# Tuning a minibinder against Elongin-B, side chain by side chain

The starting design is a 91-residue minibinder that lies along an exposed strand of its target, Elongin-B. All structures and binding effects described here come from computation, not measurement.

Target sequence: MDVFLMIRRHKTTIFTDAKESSTVFELKRIVEGILKRPPEEQRLYKDDQLLDDGKTLGECGFTSQTARPQAPATVGLAFRAALAVLELTL

Starting design: MSIVEFIAELMGRSKSPKKIIIKVFKKLGLKIEYYPVEEYPEAIRRQIVVMEDEDGEYTTLILYDEEEGKLATVTMNKKQVKKFIKEARKQ

Strand 2 of the binder pairs with the target: the backbones of binder Ile48, Val50 and Glu52 hydrogen-bond to those of target Phe15, Thr13 and Lys11, respectively. From the binder's helix 1, Val4, Ile7 and Ala8 gather around target Phe15. Its helix 3 reaches a target helix at Gly33 and Ile34, and also supplies Arg46, which forms a salt bridge with target Asp17.

Each trial makes its changes on the running best, initially this design, and is judged against it.

## Trial 1: V4A/G12Q

Against the running best, V4A/G12Q is predicted to leave a far poorer binder. In helix 1, binder Val4 rests on target Thr13 and Phe15, while Gly12 only grazes target Pro69 and Gln70. The variant cannot be placed reliably. Alanine may leave a hollow beside Phe15, or glutamine may crowd the target loop. The starting design stays.

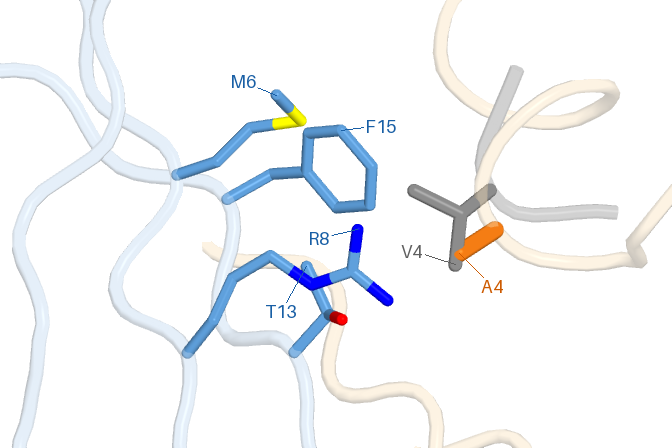
V4A is shown near target Met6, Arg8, Thr13 and Phe15, with the old side chain gray, the new one orange and target residues blue. Here and below, any dashes link polar atoms that lie close in one sampled model; a bond that most other predictions lack is treated as absent in the text.

## Trial 2: E39L/E52M/E54A

Our model suggests that E39L/E52M/E54A severely hinders recognition of the target. Binder Glu52 lies against target Lys11 at the end of the paired strand. In the binder's loops, Glu54 hydrogen-bonds to target His10 and Glu39 skims target Lys36. No dependable pose emerges, perhaps because nonpolar groups replace acids beside these basic residues. The changes are dropped.

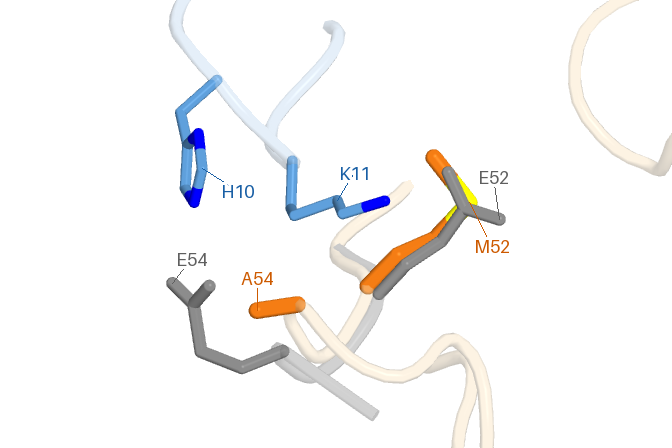
E52M and E54A appear beside target His10 and Lys11, with the variant laid onto the earlier design's pose.

## Trial 3: M11P/G12F

The M11P/G12F substitution reduces predicted affinity for the target. These helix 1 positions initially just brush the target's Pro69–Gln70 loop. Afterward, binder Pro11 presses on Pro69 and Phe12 on Gln70, so the added contact does not explain the loss. Proline lacks the backbone NH that a helix normally uses and may strain helix 1. Neither change is kept.

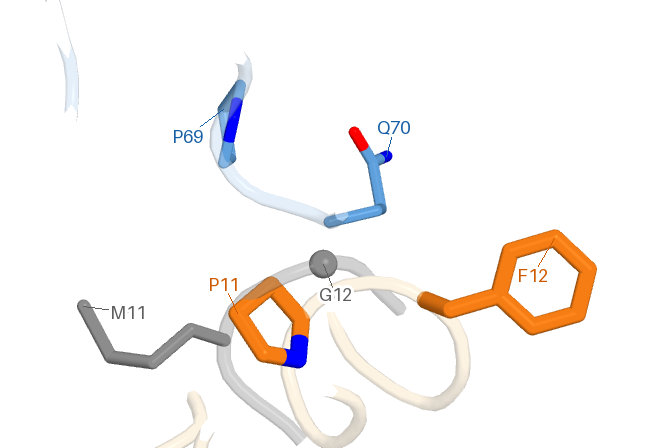
M11P and G12F are drawn with target Pro69 and Gln70.

## Trial 4: V50W/E52S

V50W/E52S is predicted to make the binder much worse than the running best, with no trustworthy bound arrangement. Binder Val50 pairs with target Thr13 and tucks its small side chain against Phe15. Tryptophan may be too bulky to let the strands meet, while serine at binder position 52 gives up the acid beside target Lys11. Both are discarded.

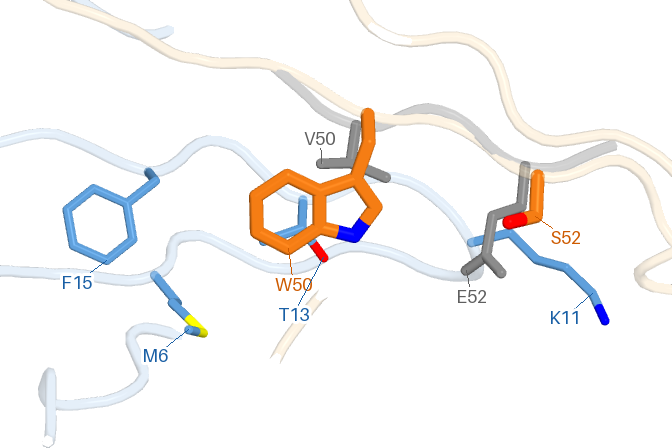
V50W and E52S are shown among target Met6, Lys11, Thr13 and Phe15.

## Trial 5: I7L/M51E

Our model suggests that I7L/M51E enhances recognition of the target. Binder Leu7 keeps isoleucine's contact with target Phe15, and Glu51 in strand 2 keeps methionine's with Thr12. Binder Met11 now reaches Phe15 too. Leucine suits helices well and may settle helix 1 over the ring, while glutamate may suit the polar threonine and neighboring target Lys11. Their shares cannot be separated, and both enter the running best.

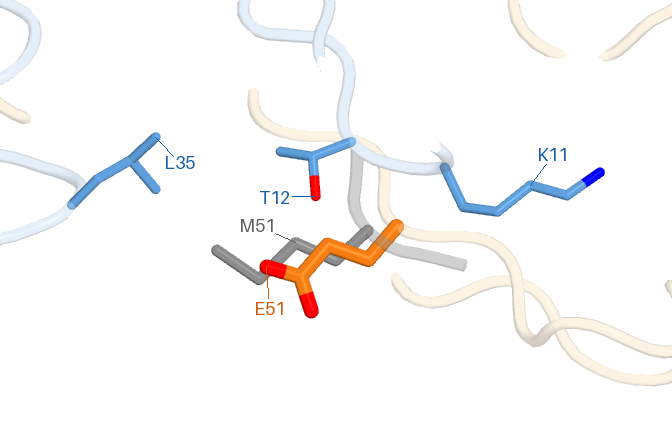
M51E is seen with target Lys11, Thr12 and Leu35.

## Trial 6: V50Y/E51W

The V50Y/E51W substitution sharply reduces predicted affinity. It places large rings side by side in strand 2, where binder Val50 meets target Thr13 and Phe15, and Glu51 meets Thr12. The variant's position becomes uncertain. As in trial 4, an aromatic at position 50 may obstruct strand pairing, though again it is not tested alone. The running best stands.

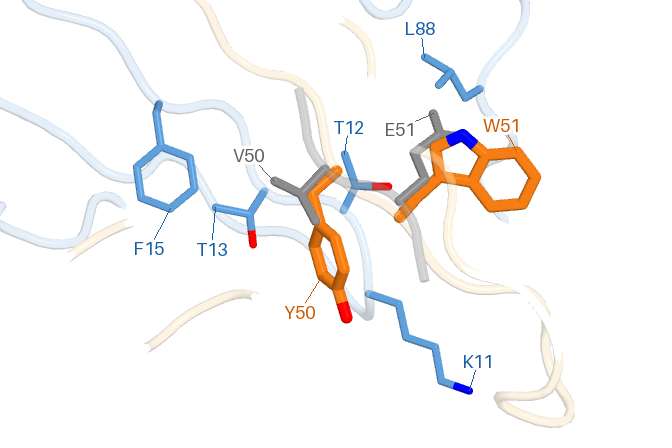
V50Y and E51W are drawn with target Lys11, Thr12, Thr13, Phe15 and Leu88.

## Trial 7: A43D/Q47A

Against the running best, A43D/Q47A is predicted to give a better binder. Asp43 in helix 3 leans on target Ile30, which alanine hardly reached. Binder loop residue Gln47 had hydrogen-bonded to target Thr16 and touched Ile14, Ile30 and Ile34; Ala47 makes only faint contact. The gain may come from removing a polar amide from a largely hydrophobic patch, even at the price of a hydrogen bond. Both changes carry forward.

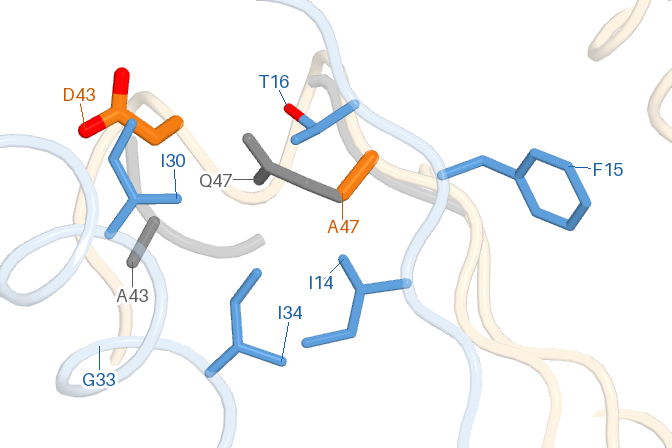
Q47A and A43D face target Ile14, Phe15, Thr16, Ile30, Gly33 and Ile34.

## Trial 8: R46A/V50I

Our model suggests that R46A/V50I hinders recognition of the target. Binder Ala46 cannot form arginine's salt bridge with target Asp17. Ile50 preserves the strand pairing and adds packing against target Thr13. Around target Phe15, binder Ala8 gains contact as Leu7 loses it, and binder Tyr40 leaves target Lys36. The missing charge pair or this rearrangement could be responsible, and the variant is set aside.

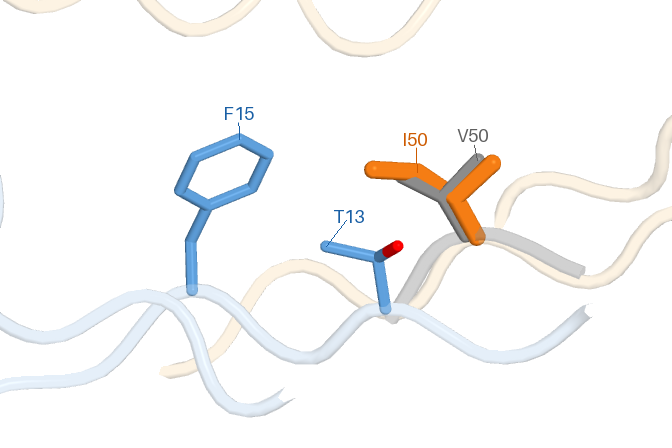
V50I is shown beside target Thr13 and Phe15.

## Trial 9: I48W/E52P/E54D

The I48W/E52P/E54D substitution greatly lowers predicted affinity and leaves the pose unresolved. Binder Ile48 and Glu52 hold opposite ends of the pairing, at target Phe15 and Lys11, while Glu54 now just skirts Lys11. Proline cannot donate a backbone hydrogen bond and fits strands poorly, and tryptophan may crowd the other end. None of the changes survives.

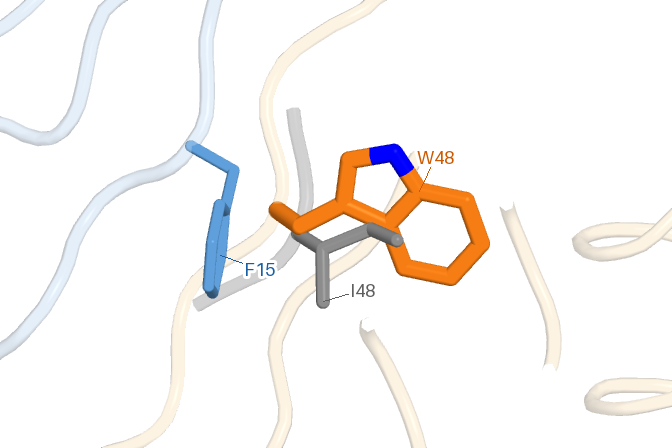
I48W is drawn next to target Phe15.

## Trial 10: V4L/R46F

V4L/R46F is predicted to leave the binder about level with the running best. Binder Leu4 covers target Thr13 and Phe15 as valine did. Phe46 forfeits the salt bridge and only grazes target Phe15 and Asp17. Either the bridge is dispensable here or the larger leucine offsets its loss. With no clear gain, Val4 and Arg46 remain.

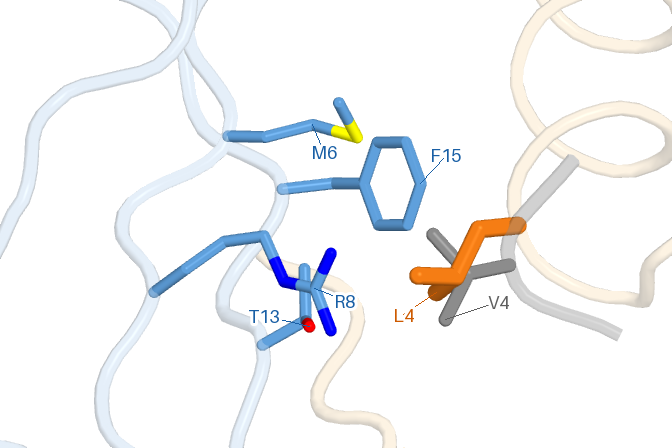
V4L is shown with target Met6, Arg8, Thr13 and Phe15.

## Trial 11: R46L/A47Q

Our model suggests that R46L/A47Q weakens recognition of the target. Binder Gln47 restores the hydrogen bond to target Thr16, but Leu46 abandons Asp17 and finds no lasting partner. Binder Glu39, Tyr40 and Pro41 lose contact around target Gly33 and Lys36, while binder Tyr64 engages Gly33 and Ile34. These new contacts apparently fail to repay the losses, and the running best is retained.

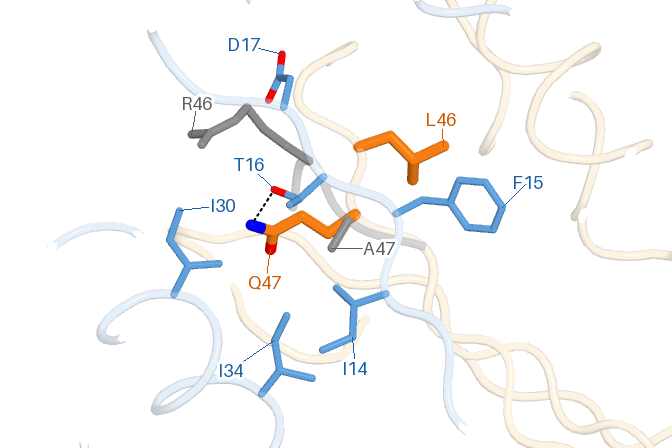
A47Q and R46L appear with target Ile14, Phe15, Thr16, Asp17, Ile30 and Ile34.

## Trial 12: M11L/R46Y

The M11L/R46Y substitution reduces predicted affinity for the target. Binder Leu11 takes over methionine's contact with target Phe15, whereas Tyr46 merely skims target Phe15, Thr16 and Asp17. The lost salt bridge is the more visible cost, although trial 10 shows that a variant can hold level without it. Neither change is adopted.

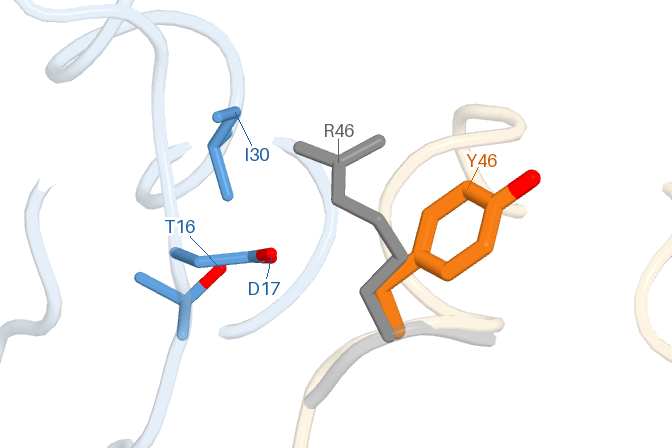
R46Y is drawn near target Thr16, Asp17 and Ile30.

## Trial 13: A8K/D43A/I44P

Compared with the running best, A8K/D43A/I44P is predicted to yield a better binder. Lys8 in helix 1 keeps alanine's contact with target Pro72 and extends to Met6, plausibly using its long hydrocarbon stem. Binder Met11 adds target Pro69.

In helix 3, Ala43 still meets target Ile30, so aspartate is unnecessary for that contact. Pro44 gives up isoleucine's hold on target Ile34, and binder Glu39 and Tyr40 release target Lys36. Better packing by helix 1 may outweigh these losses. All three changes join the running best.

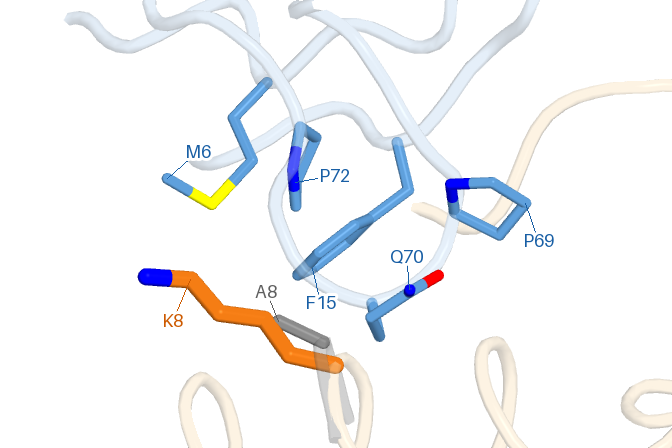
A8K is shown among target Met6, Phe15, Pro69, Gln70 and Pro72.

## Trial 14: K8F/M11F

Our model suggests that K8F/M11F strongly hinders recognition of the target. Binder Phe8 retains target Met6 and Pro72 and adds Phe15 and Ala71, while Phe11 keeps Phe15 but loses Pro69. The contacts alone do not explain so large a drop; rigid rings may fit less comfortably here than flexible chains. Lys8 and Met11 stay.

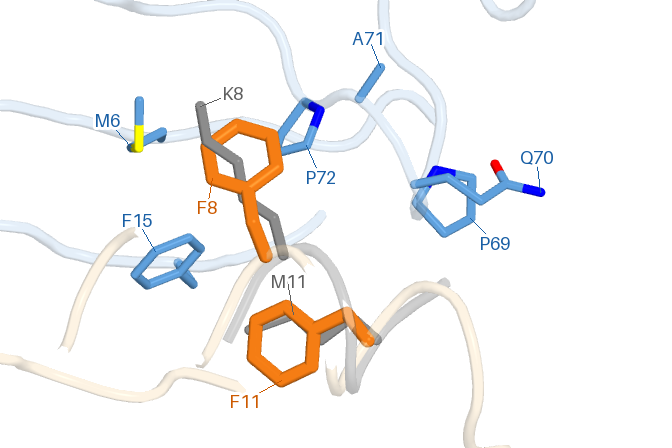
K8F and M11F are seen with target Met6, Phe15, Pro69, Gln70, Ala71 and Pro72.

## Trial 15: R46F/I48F

The R46F/I48F substitution cuts predicted affinity steeply. By now binder Arg46 lies along target Asp17, bonding to its backbone as well as its charged side chain, and Phe46 offers only glancing contact instead. Binder Phe48 keeps its backbone bond to target Phe15 and adds side-chain packing, while Ala47 gains target Thr16. Since R46F was tolerated in trial 10, Phe48 or the arginine's fuller role may explain the difference. The variant is dropped.

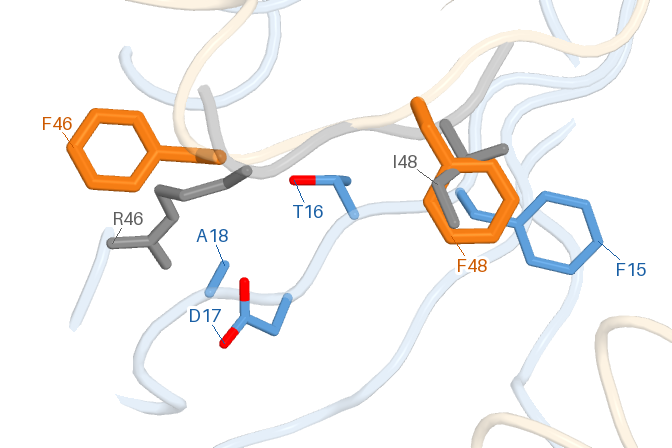
R46F and I48F are drawn with target Phe15, Thr16, Asp17 and Ala18.

## Trial 16: R46K/V49A

Against the running best, R46K/V49A is predicted to leave a poorer binder. Binder Lys46 keeps the positive charge but hardly engages target Asp17, suggesting that arginine's reach and shape count. In strand 2, Ala49 loses valine's packing on target Ile14. Binder Val50 and Met11 also slip off target Phe15 and Pro69, respectively, though Lys8 gains Phe15. Both changes are rejected.

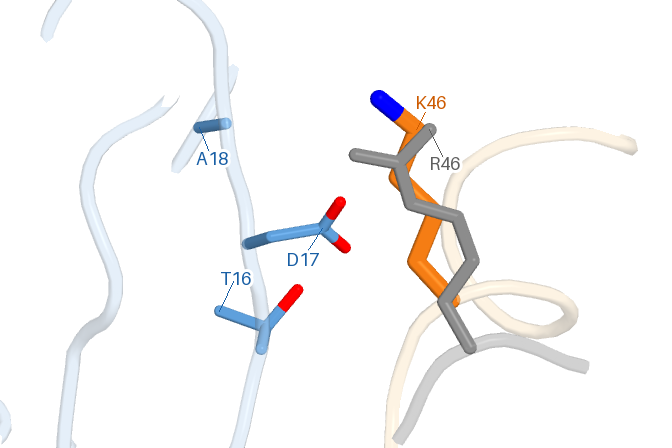
R46K is shown beside target Thr16, Asp17 and Ala18.

## Trial 17: R46Y/A47V

Our model suggests that R46Y/A47V greatly impairs recognition of the target. Binder Tyr46 loses arginine's bonds to target Asp17. Binder Ala47, which now nestles against target Ile34, becomes a valine resting on Thr16 instead. The drop exceeds that of trial 12, hinting that branching at position 47 adds a cost, though the backgrounds differ. The running best holds.

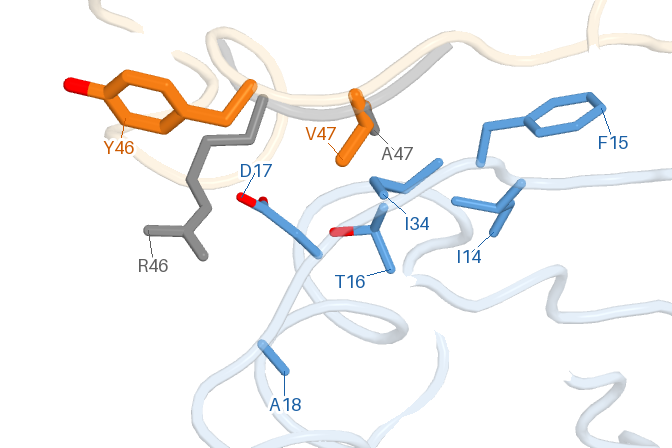
A47V and R46Y appear among target Ile14, Phe15, Thr16, Asp17, Ala18 and Ile34.

## Trial 18: A43H/V49L

The A43H/V49L substitution is roughly neutral with respect to predicted affinity. Binder His43 touches target Ile34 instead of Ile30, and Leu49 trades target Ile14 for Ile34 and Leu35. Binder Pro44 picks up Ile30, while Met11 loses target Pro69. This hydrophobic patch seems to accept more than one packing arrangement. The changes are not carried forward.

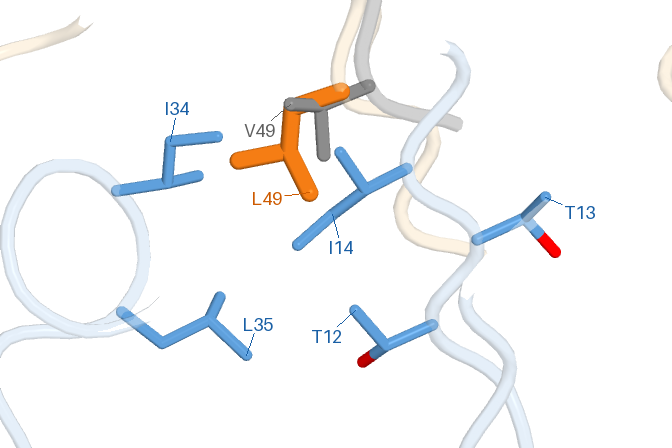
V49L is drawn with target Thr12, Thr13, Ile14, Ile34 and Leu35.

## Trial 19: M11L/E38D

M11L/E38D is predicted to leave the binder essentially unchanged against the running best. Binder Leu11 matches methionine's contacts with target Phe15 and Pro69. In a binder loop, Asp38 forms a salt bridge with target Lys36, which glutamate scarcely reached. Such a peripheral pair may gain little over contact with water. The running best remains.

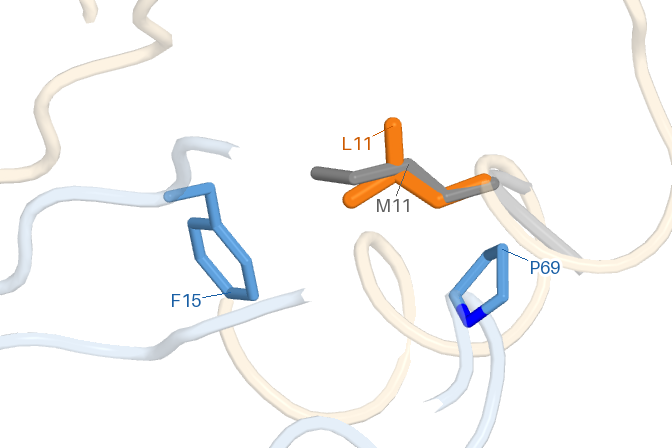
M11L is shown with target Phe15 and Pro69.

## The resulting design

The overall best comes from trial 13 and differs from the start by I7L/A8K/I44P/Q47A/M51E. It is predicted to bind far better than the starting design, and its modelled interface is confident.

Final sequence: MSIVEFLKELMGRSKSPKKIIIKVFKKLGLKIEYYPVEEYPEAPRRAIVVEEDEDGEYTTLILYDEEEGKLATVTMNKKQVKKFIKEARKQ

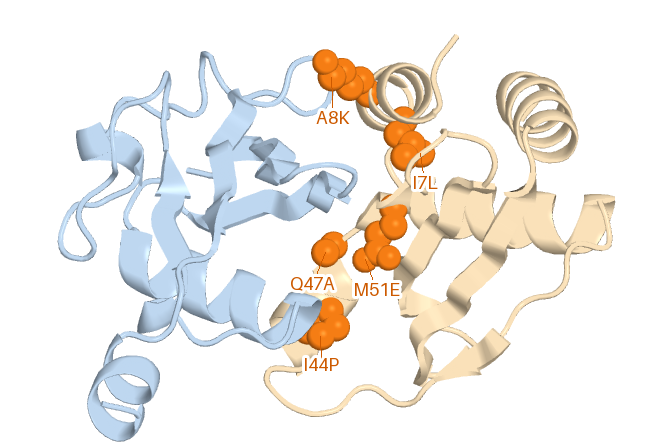
The final complex shows the target in pale blue and the binder in pale orange, with side chains that differ from the start as orange spheres.

## What Elongin-B wants from a binder

Because the changes came in groups, preferences at individual positions remain inferences. The predictions favor a binder strand paired with target Lys11, Thr13 and Phe15, carrying compact Ile48 and Val50, with Glu51 and Glu52 near target Thr12 and Lys11. Every variant with an aromatic at binder position 48 or 50 fares far worse, as do those replacing Glu52.

Around target Phe15, they favor aliphatic side chains: valine or leucine at binder position 4, leucine at 7, and methionine or leucine at 11. Flexible Lys8 extends this cover to target Met6 and Pro72. Proline at 11 and paired rings at 8 and 11 are best avoided.

Toward target Ile14, Ile30 and Ile34, the favored binder residues are a small alanine at 47 and valine or leucine at 49, with more freedom at 43. Arginine is the preferred choice at 46, facing target Asp17: no variant replacing it improves, and only one holds level. At the rim, contacts with target Lys36 appear optional.